Biochemist: The target is a glutaredoxin from Actinomycetes, with the sequence MGEIVLYGADWCGDCRRAKAWLREHEVPFTEVDVEHDDAARDRAVEIAGGRRNIPVIVLPDGQVLVEPTNVQLAAAVNG
The starting binder is an antibody Fv, heavy and light chains, numbered sequentially along each chain: VH: QVHLVQSGAEVKEPGSSVTVSCKASGGSFRVRATSWVRQAPGQGLEWMGGILPVLELVTSAQRFQGRVTFTADESTTTVYMDLSSLRSDDTAVYYCARAVPQPKGSNTGRYQFAFASWGQGTLVTVSS VL: EIVMTQSPATLSLSSGERATLSCRASRSVKKYVAWYQQKPGQAPRLLIYDGRPGDTGFSARFAGSGSGTEFTLTISSLQSEDSAIYYCQQNLGFTSLTFGQGTKVEIK

Predicted starting complex, target first:
């Protein structure tokens, strides 16, 4: 059973908002720091099709969200 | 555009292992899933599992867990399927298949798991 | 595991007739179904996925429809080259893909 992976950074407000939503709704996820790990940052960009925006959130069903709103996140998780 | 070439047919003894290779050309190796699908004589298609390198995702169908391993070599753009503890009902044609390309667009999307490119198939015969 | 059940097992029709192939999922797969054609001695060929044509040769005579648990492949005017086995495949997520058992289409 796969788990959500969130690529983000501590300074990122959108990352904090997305993590807060996931925690509030008891949705487990693994956080990957892209600020202090160049390989992780390059992978996040690759997953996002070249976009440098964060967070990049990968669901086990293959969905990829780049800087999602909470509405978009809820639709992907519950959908 | 994607061209998949599989290793040749094999004849194996029960209890042994087999490795089938699947070399991809045409780019985009890391971002397209590769599945393995087998077909016993006169039977339907059976998904075995596969690999999506960009996500470091390796998966297998429940019935093959413990017996099948999938690996990828990015330098040669080759995916490998290793199947162990072979028995006569593992006799089948084994296909590799590569997913349709990732669509581009909005801040939401998904990786694709429909398979547009298929290898030529590898017959594995397990002697009885 | 999501079970995909196809019906009928064999569909025998005359040239020019409309063929309707059904595929039912044991739970919702949203729109994420692909259809494949396989002729003897050949690898499967992707016809339609998620309501879109496949990457290679696609006849306008093939149409896919459905969502949730019920899916249909329609061949609008059967021709001799359509004689094959057709498989549906759910592709909801990479961790558990499944194929239906197939529908054999024969031209009388």
């Amino acid at each position: 059973m796969g788990e959500i992976v969130l690529y983000g950074a501590d300074w990122c407000g959108d990352c904090r908002r997305a993590k807060a939503w996931l925690r509030e709704h008891e949705v487990p996820f693994t956080e990957v720091d892209v600020e202090h790990d160049d390989a992780a940052r390059d992978r996040a960009v690759e997953i996002a099709g070249g976009r440098r925006n964060i967070p990049v959130i990968v669901l086990p069903d293959g969905q990829v969200l780049v800087e999602p709103t909470n509405v978009q996140l809820a639709a992907a998780v519950n959908g | 555009q994607v061209h998949l070439v599989q290793s040749g047919a094999e004849v194996k003894e029960p209890g042994s292992s087999v490795t089938v290779s699947c070399k991809a050309s045409g780019g985009s190796f890391r971002v397209r899933a590769t599945s393995w699908v087998r077909q016993a004589p006169g039977q339907g298609l059976e998904w075995m599992g596969g690999i999506l390198p960009v996500l470091e995702l390796v998966t297998s169908a429940q019935r093959f867990q413990g017996r099948v391993t999938f690996t990828a070599d990015e330098s040669t753009t080759t995916v490998y399927m290793d199947l162990s503890s072979l028995r006569s009902d593992d006799t089948a044609v084994y296909y590799c298949a590569r997913a349709v390309p990732q669509p581009k667009g909005s801040n939401t999307g998904r990786y694709q798991f429909a398979f547009a490119s298929w290898g030529q198939g590898t017959l594995v015969t397990v002697s009885s | 595991e999501i079970v995909m059940t196809q019906s009928p097992a064999t569909l025998s029709l005359s040239s020019g007739e409309r063929a309707t192939l059904s595929c039912r999922a044991s739970r919702s797969v949203k729109k994420y179904v692909a259809w494949y054609q396989q002729k003897p001695g050949q690898a499967p060929r992707l016809l339609i996925y998620d309501g879109r044509p496949g990457d290679t040769g696609f006849s306008a005579r093939f149409a896919g429809s459905g969502s949730g648990t019920e899916f249909t492949l329609t061949i609008s005017s059967l021709q001799s080259e359509d004689s094959a086995i057709y498989y549906c495949q759910q592709n909801l997520g990479f961790t558990s893909l499944t194929f239906g058992q197939g529908t054999k289409v024969e031209i009388k």
Every structure and every binding outcome here is a structure prediction model's reasonable guess, not a measurement. Take heavy R110→Y, in the third CDR loop. How does that design bind compared with the start?

Structural biologist: R110's side chain hydrogen-bonds to the backbone of the target's D61 and lies against Q63. With tyrosine there, the design is predicted to bind far more tightly than the start, so heavy Y110 joins the working design. Y110 moves to a different patch: its side chain hydrogen-bonds to the backbone of A48 and packs against A48, G49 and V64, while its own backbone pairs with V64. Nearby, heavy L55 gains contact with G62 and V64, though heavy N107 loses its hydrogen bond to Q72. A likely reason is that a flat aromatic ring with one polar group suits this mostly nonpolar patch better than a charged, flexible arginine.

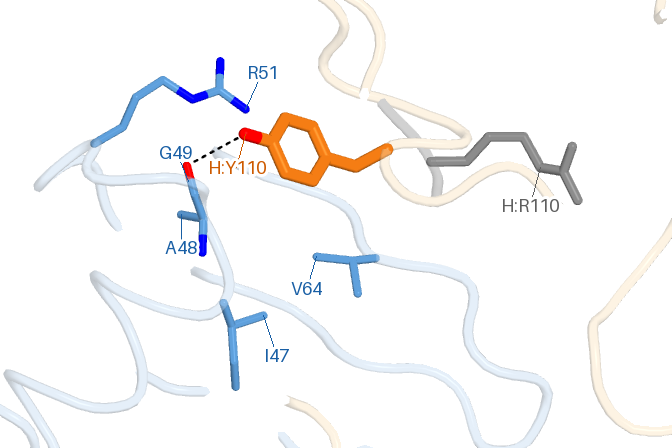
Heavy R110→Y, with the old side chain in gray, the new one in orange and the target's I47, A48, G49, R51 and V64 in blue. Throughout, dashed lines are the polar contacts of just the one model drawn; the text goes by what most predictions agree on, which may be fewer bonds.

Biochemist: Next door is heavy Y111, whose side chain hydrogen-bonds to the backbone of the target's I47 and packs on I47 and V64. Could Y111→L cost the binder some of its grip?

Structural biologist: Yes, the grip is predicted to loosen, and Y111 stays. L111 still packs on V64 but loses I47 altogether. Leucine is greasy enough for V64, but it has no hydroxyl to replace the lost hydrogen bond, which probably accounts for the drop.

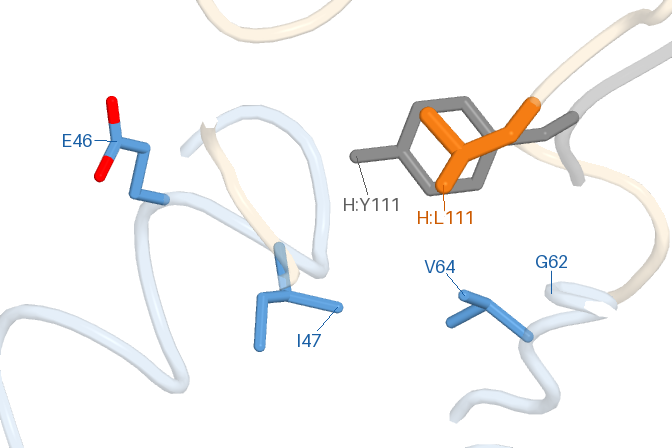
Heavy Y111→L, with the target's E46, I47, G62 and V64.

Biochemist: On the light chain, G93 sits in the third CDR loop, just within reach of the target's D61. How would you describe the impact of G93→I?

Structural biologist: Strongly negative, most likely, so the working design keeps G93. The model doesn't settle on a trustworthy placement for this design, so there are no new contacts to interpret. One plausible reading is that a bulky, nonpolar side chain is a poor neighbor for an acid.

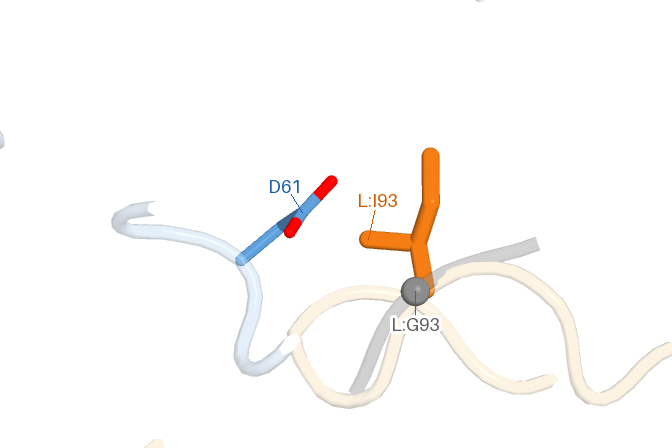
Light G93→I, with the target's D61.

Biochemist: And G93→L, at the same spot beside D61? How does it stack up against the working design?

Structural biologist: Far behind it, by prediction, and it is dropped. Again the pose is too uncertain to read. Leucine branches differently from isoleucine but is just as nonpolar, so the same inference holds.

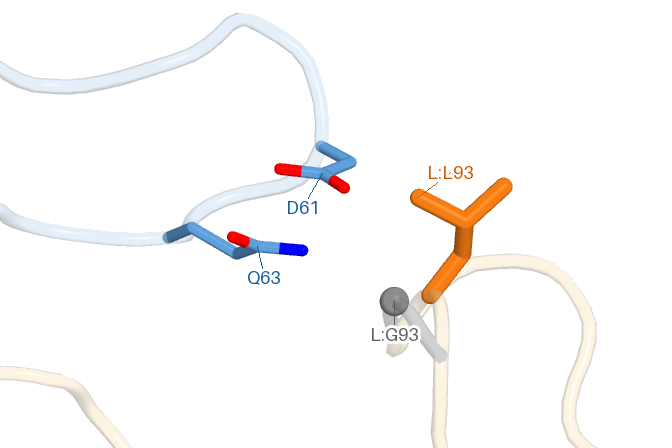
Light G93→L, with the target's D61 and Q63.

Biochemist: Then G93→R puts a long, positively charged side chain beside D61. Does that design bind more tightly or more weakly?

Structural biologist: More tightly, according to the model, and light R93 is carried forward. Where glycine only came near D61, arginine packs against it. R93 is large too, so size alone can't explain the isoleucine and leucine results; opposite charge is the likelier difference.

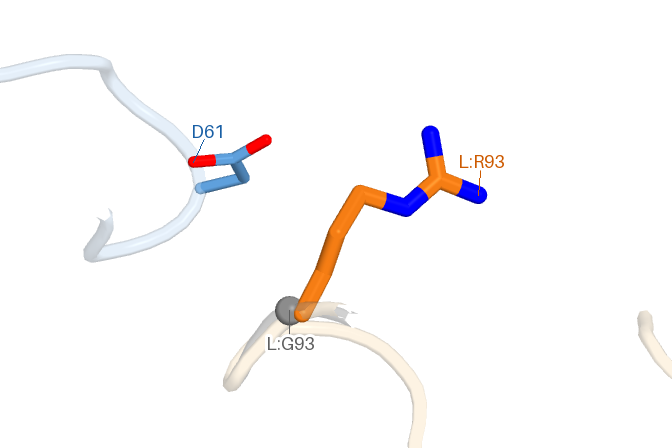
Light G93→R, with the target's D61.

Biochemist: Back to the third heavy loop. F115 has no lasting contact with the target. Could F115→L cost any grip?

Structural biologist: Yes, some grip is predicted to go, and F115 stays. L115 doesn't touch the target either. Elsewhere, heavy R30 comes close to the target's R43, a like charge, and the backbone of heavy V54 hydrogen-bonds to R43. Those shifts don't clearly explain the loss; perhaps the smaller, non-aromatic side chain supports the loop less well.

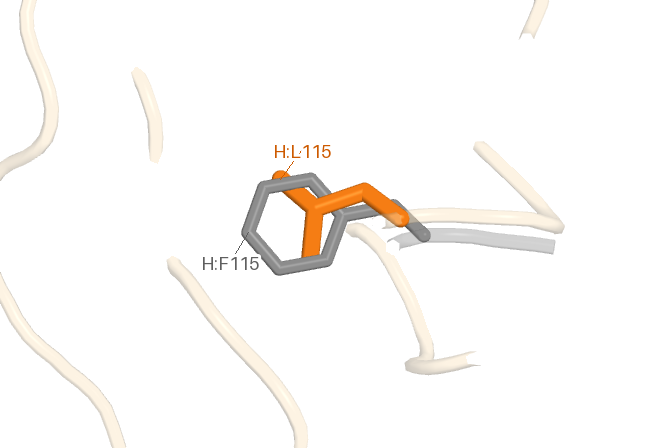
Heavy F115→L, with no target residue close enough to be drawn.

Biochemist: P101, near the start of that loop, also makes no steady contact. What is the impact of P101→M?

Structural biologist: Negative, most likely, so the proline is kept. M101 reaches nothing on the target, and no other contact changes. The interface offers no explanation; losing proline's rigidity is only a possibility.

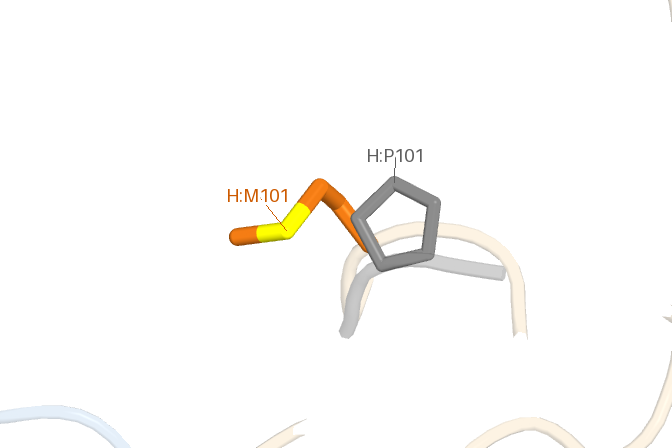
Heavy P101→M, with no target residue close enough to be drawn.

Biochemist: P103 is two positions along and equally out of contact. How does P103→D compare with the working design?

Structural biologist: It comes out ahead in the predictions, and heavy D103 is carried forward. Yet D103 touches nothing, and some contacts disappear: R30 no longer packs on E46, and Y110 loses its hydrogen bonds to the backbones of A48 and V64. The contacts don't explain this gain.

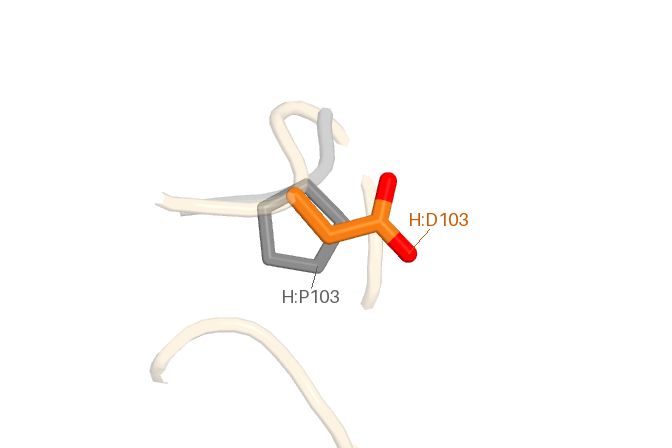
Heavy P103→D, with no target residue close enough to be drawn.

Biochemist: In the second heavy loop, L57 lies at the edge of the target's P60, D61 and G62. How does the L57→E design bind?

Structural biologist: Far more weakly than the working design, the model suggests, so L57 remains. No reliable pose emerges. Glutamate would bring a negative charge towards D61, and repulsion is a reasonable suspect.

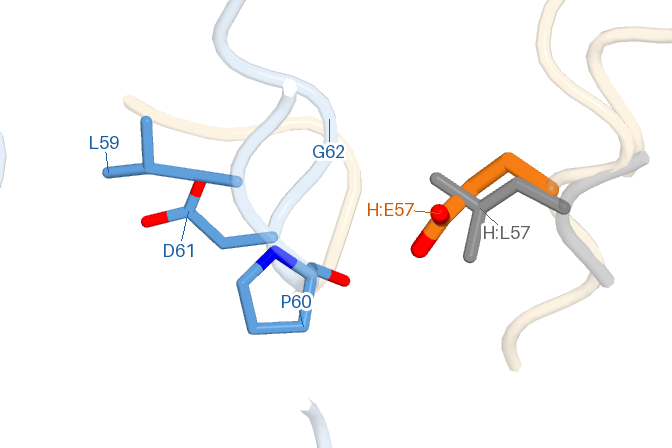
Heavy L57→E, with the target's L59, P60, D61 and G62.

Biochemist: Heavy S106 uses its backbone to hydrogen-bond to the target's R51. Could S106→D weaken the grip?

Structural biologist: No, the predicted grip stays about the same, and the working design is left unchanged. D106 loses the R51 contact. Meanwhile the side chains of heavy Q102 and K104 pick up hydrogen bonds to the backbones of I47 and G49, while L55, N107 and Y110 each give up a packing contact. The gains and losses may simply offset each other.

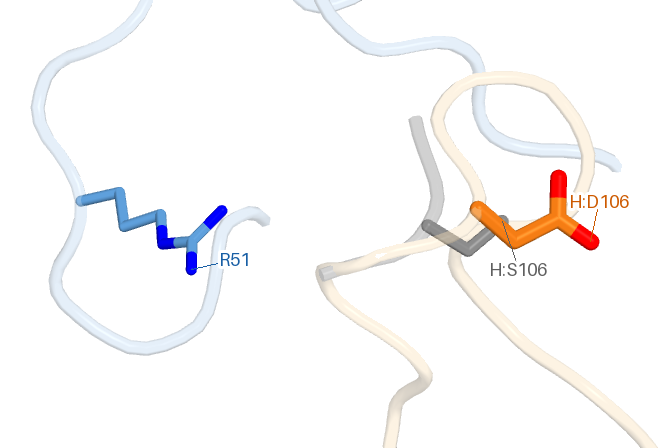
Heavy S106→D, with the target's R51.

Biochemist: P101→M again, now with D103 and light R93 in place. P101 still has no steady contact. What impact this time?

Structural biologist: Negative again, most likely, and P101 stays. M101 remains off the target, and R30 packing on E46 doesn't rescue the design. The contacts still give no reason, but the penalty appears in both backgrounds.

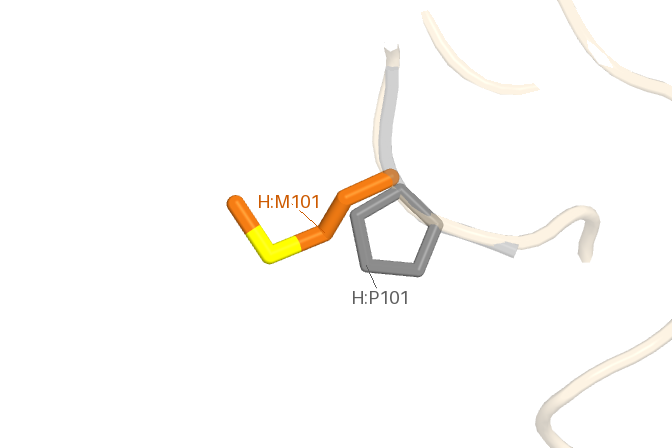
Heavy P101→M in the later working design, with no target residue close enough to be drawn.

Biochemist: Heavy Y111 still bonds to the I47 backbone and packs on I47 and V64. How does Y111→I stack up?

Structural biologist: Behind the working design, by prediction, so the tyrosine is retained. I111 keeps V64 and loses I47, just as leucine did. New packing by R30 on E46 and F113 on G62 doesn't make up for it. Both nonpolar replacements lack the hydroxyl, the probable common fault.

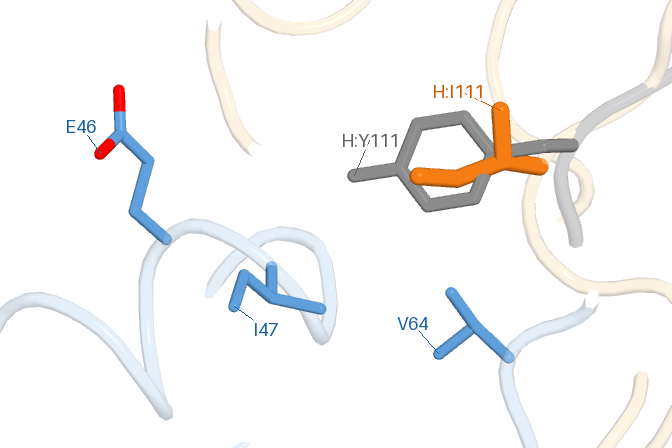
Heavy Y111→I, with the target's E46, I47 and V64.

Biochemist: R30, in the first heavy loop, forms a salt bridge with the target's E46 but sits near the like-charged R43. How does R30→T bind?

Structural biologist: Much more weakly, the model predicts, and R30 stays. T30 hardly reaches E46. Threonine is short and uncharged, so the lost salt bridge probably matters more than any relief from R43.

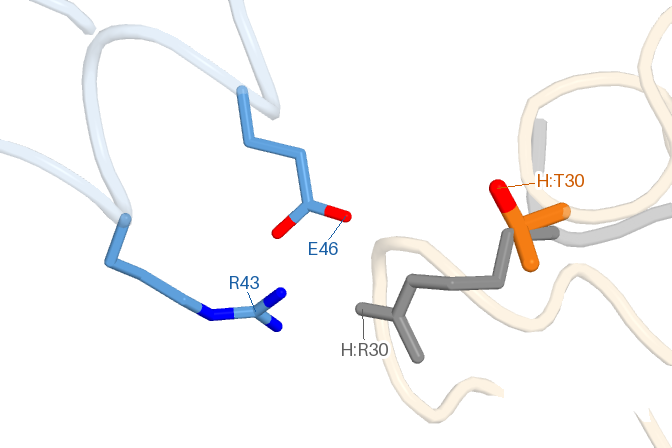
Heavy R30→T, with the target's R43 and E46.

Biochemist: G105 in the third heavy loop just approaches the target's R51. Could G105→W cost some grip?

Structural biologist: Yes, a loss is predicted, and the glycine stays. W105 finds no steady contact of its own. Y110 gains a hydrogen bond to the G49 backbone and F113 packs on G62, but N107 loses its bond to Q72. Tryptophan's bulk may disturb the loop.

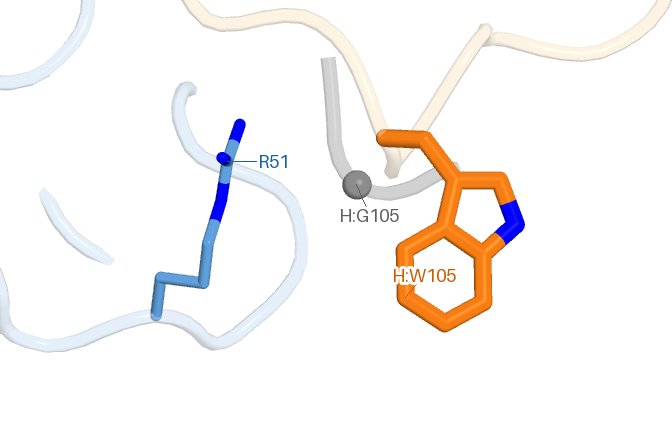
Heavy G105→W, with the target's R51.

Biochemist: Light T95 pairs backbone to backbone with the target's D61 and also packs on it. What would T95→Y do?

Structural biologist: Harm, most likely, and a lot of it, so T95 is kept. Y95 still packs on D61, but the backbone pairing is gone. The larger side chain may not allow that close approach.

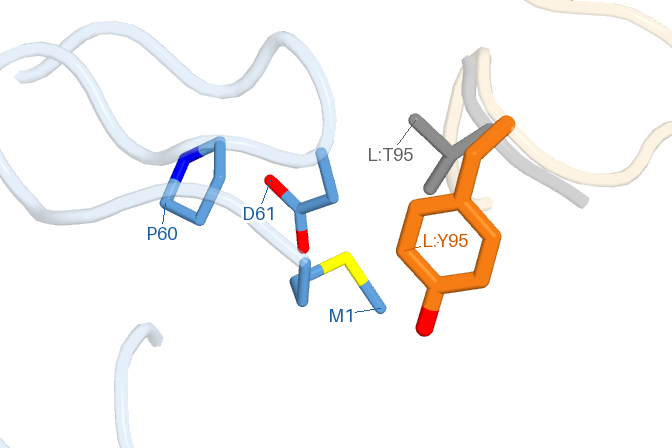
Light T95→Y, with the target's M1, P60 and D61.

Biochemist: So which design stands at the end?

Structural biologist: The one combining heavy R110→Y/P103→D with light G93→R, predicted to bind far better than the start: VH: QVHLVQSGAEVKEPGSSVTVSCKASGGSFRVRATSWVRQAPGQGLEWMGGILPVLELVTSAQRFQGRVTFTADESTTTVYMDLSSLRSDDTAVYYCARAVPQDKGSNTGYYQFAFASWGQGTLVTVSS VL: EIVMTQSPATLSLSSGERATLSCRASRSVKKYVAWYQQKPGQAPRLLIYDGRPGDTGFSARFAGSGSGTEFTLTISSLQSEDSAIYYCQQNLRFTSLTFGQGTKVEIK

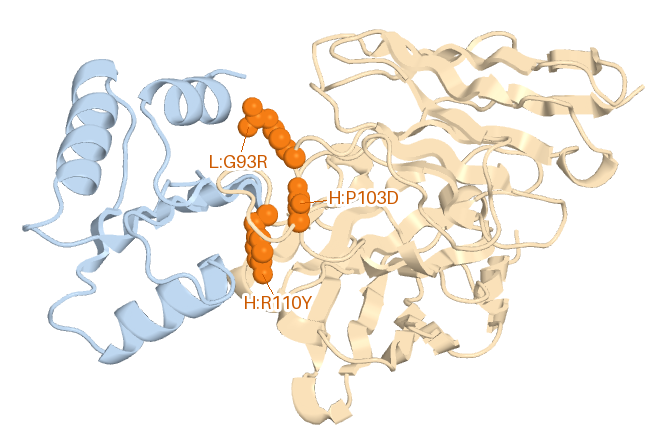
The whole final complex, with the target in pale blue, the binder in pale orange and the side chains that differ from the start as orange spheres.

Biochemist: What does this target want from a binder?

Structural biologist: The predictions favor tyrosines at heavy 110 and 111, facing the patch around I47, A48, G49 and V64. At 111, leucine and isoleucine both fall short, so keep a side chain that can pack and hydrogen-bond. Heavy 30 needs a positive charge for E46. Around D61, they favor arginine at light 93, modelled in a salt bridge with D61, and a small threonine at light 95 that preserves the backbone pairing. Avoid nonpolar bulk at light 93, an acid at heavy 57 and tryptophan at heavy 105. Away from the contacts, keep heavy P101 and F115, and favor aspartate at 103, though the reasons there remain unclear. Heavy 106 seems tolerant, at least of aspartate.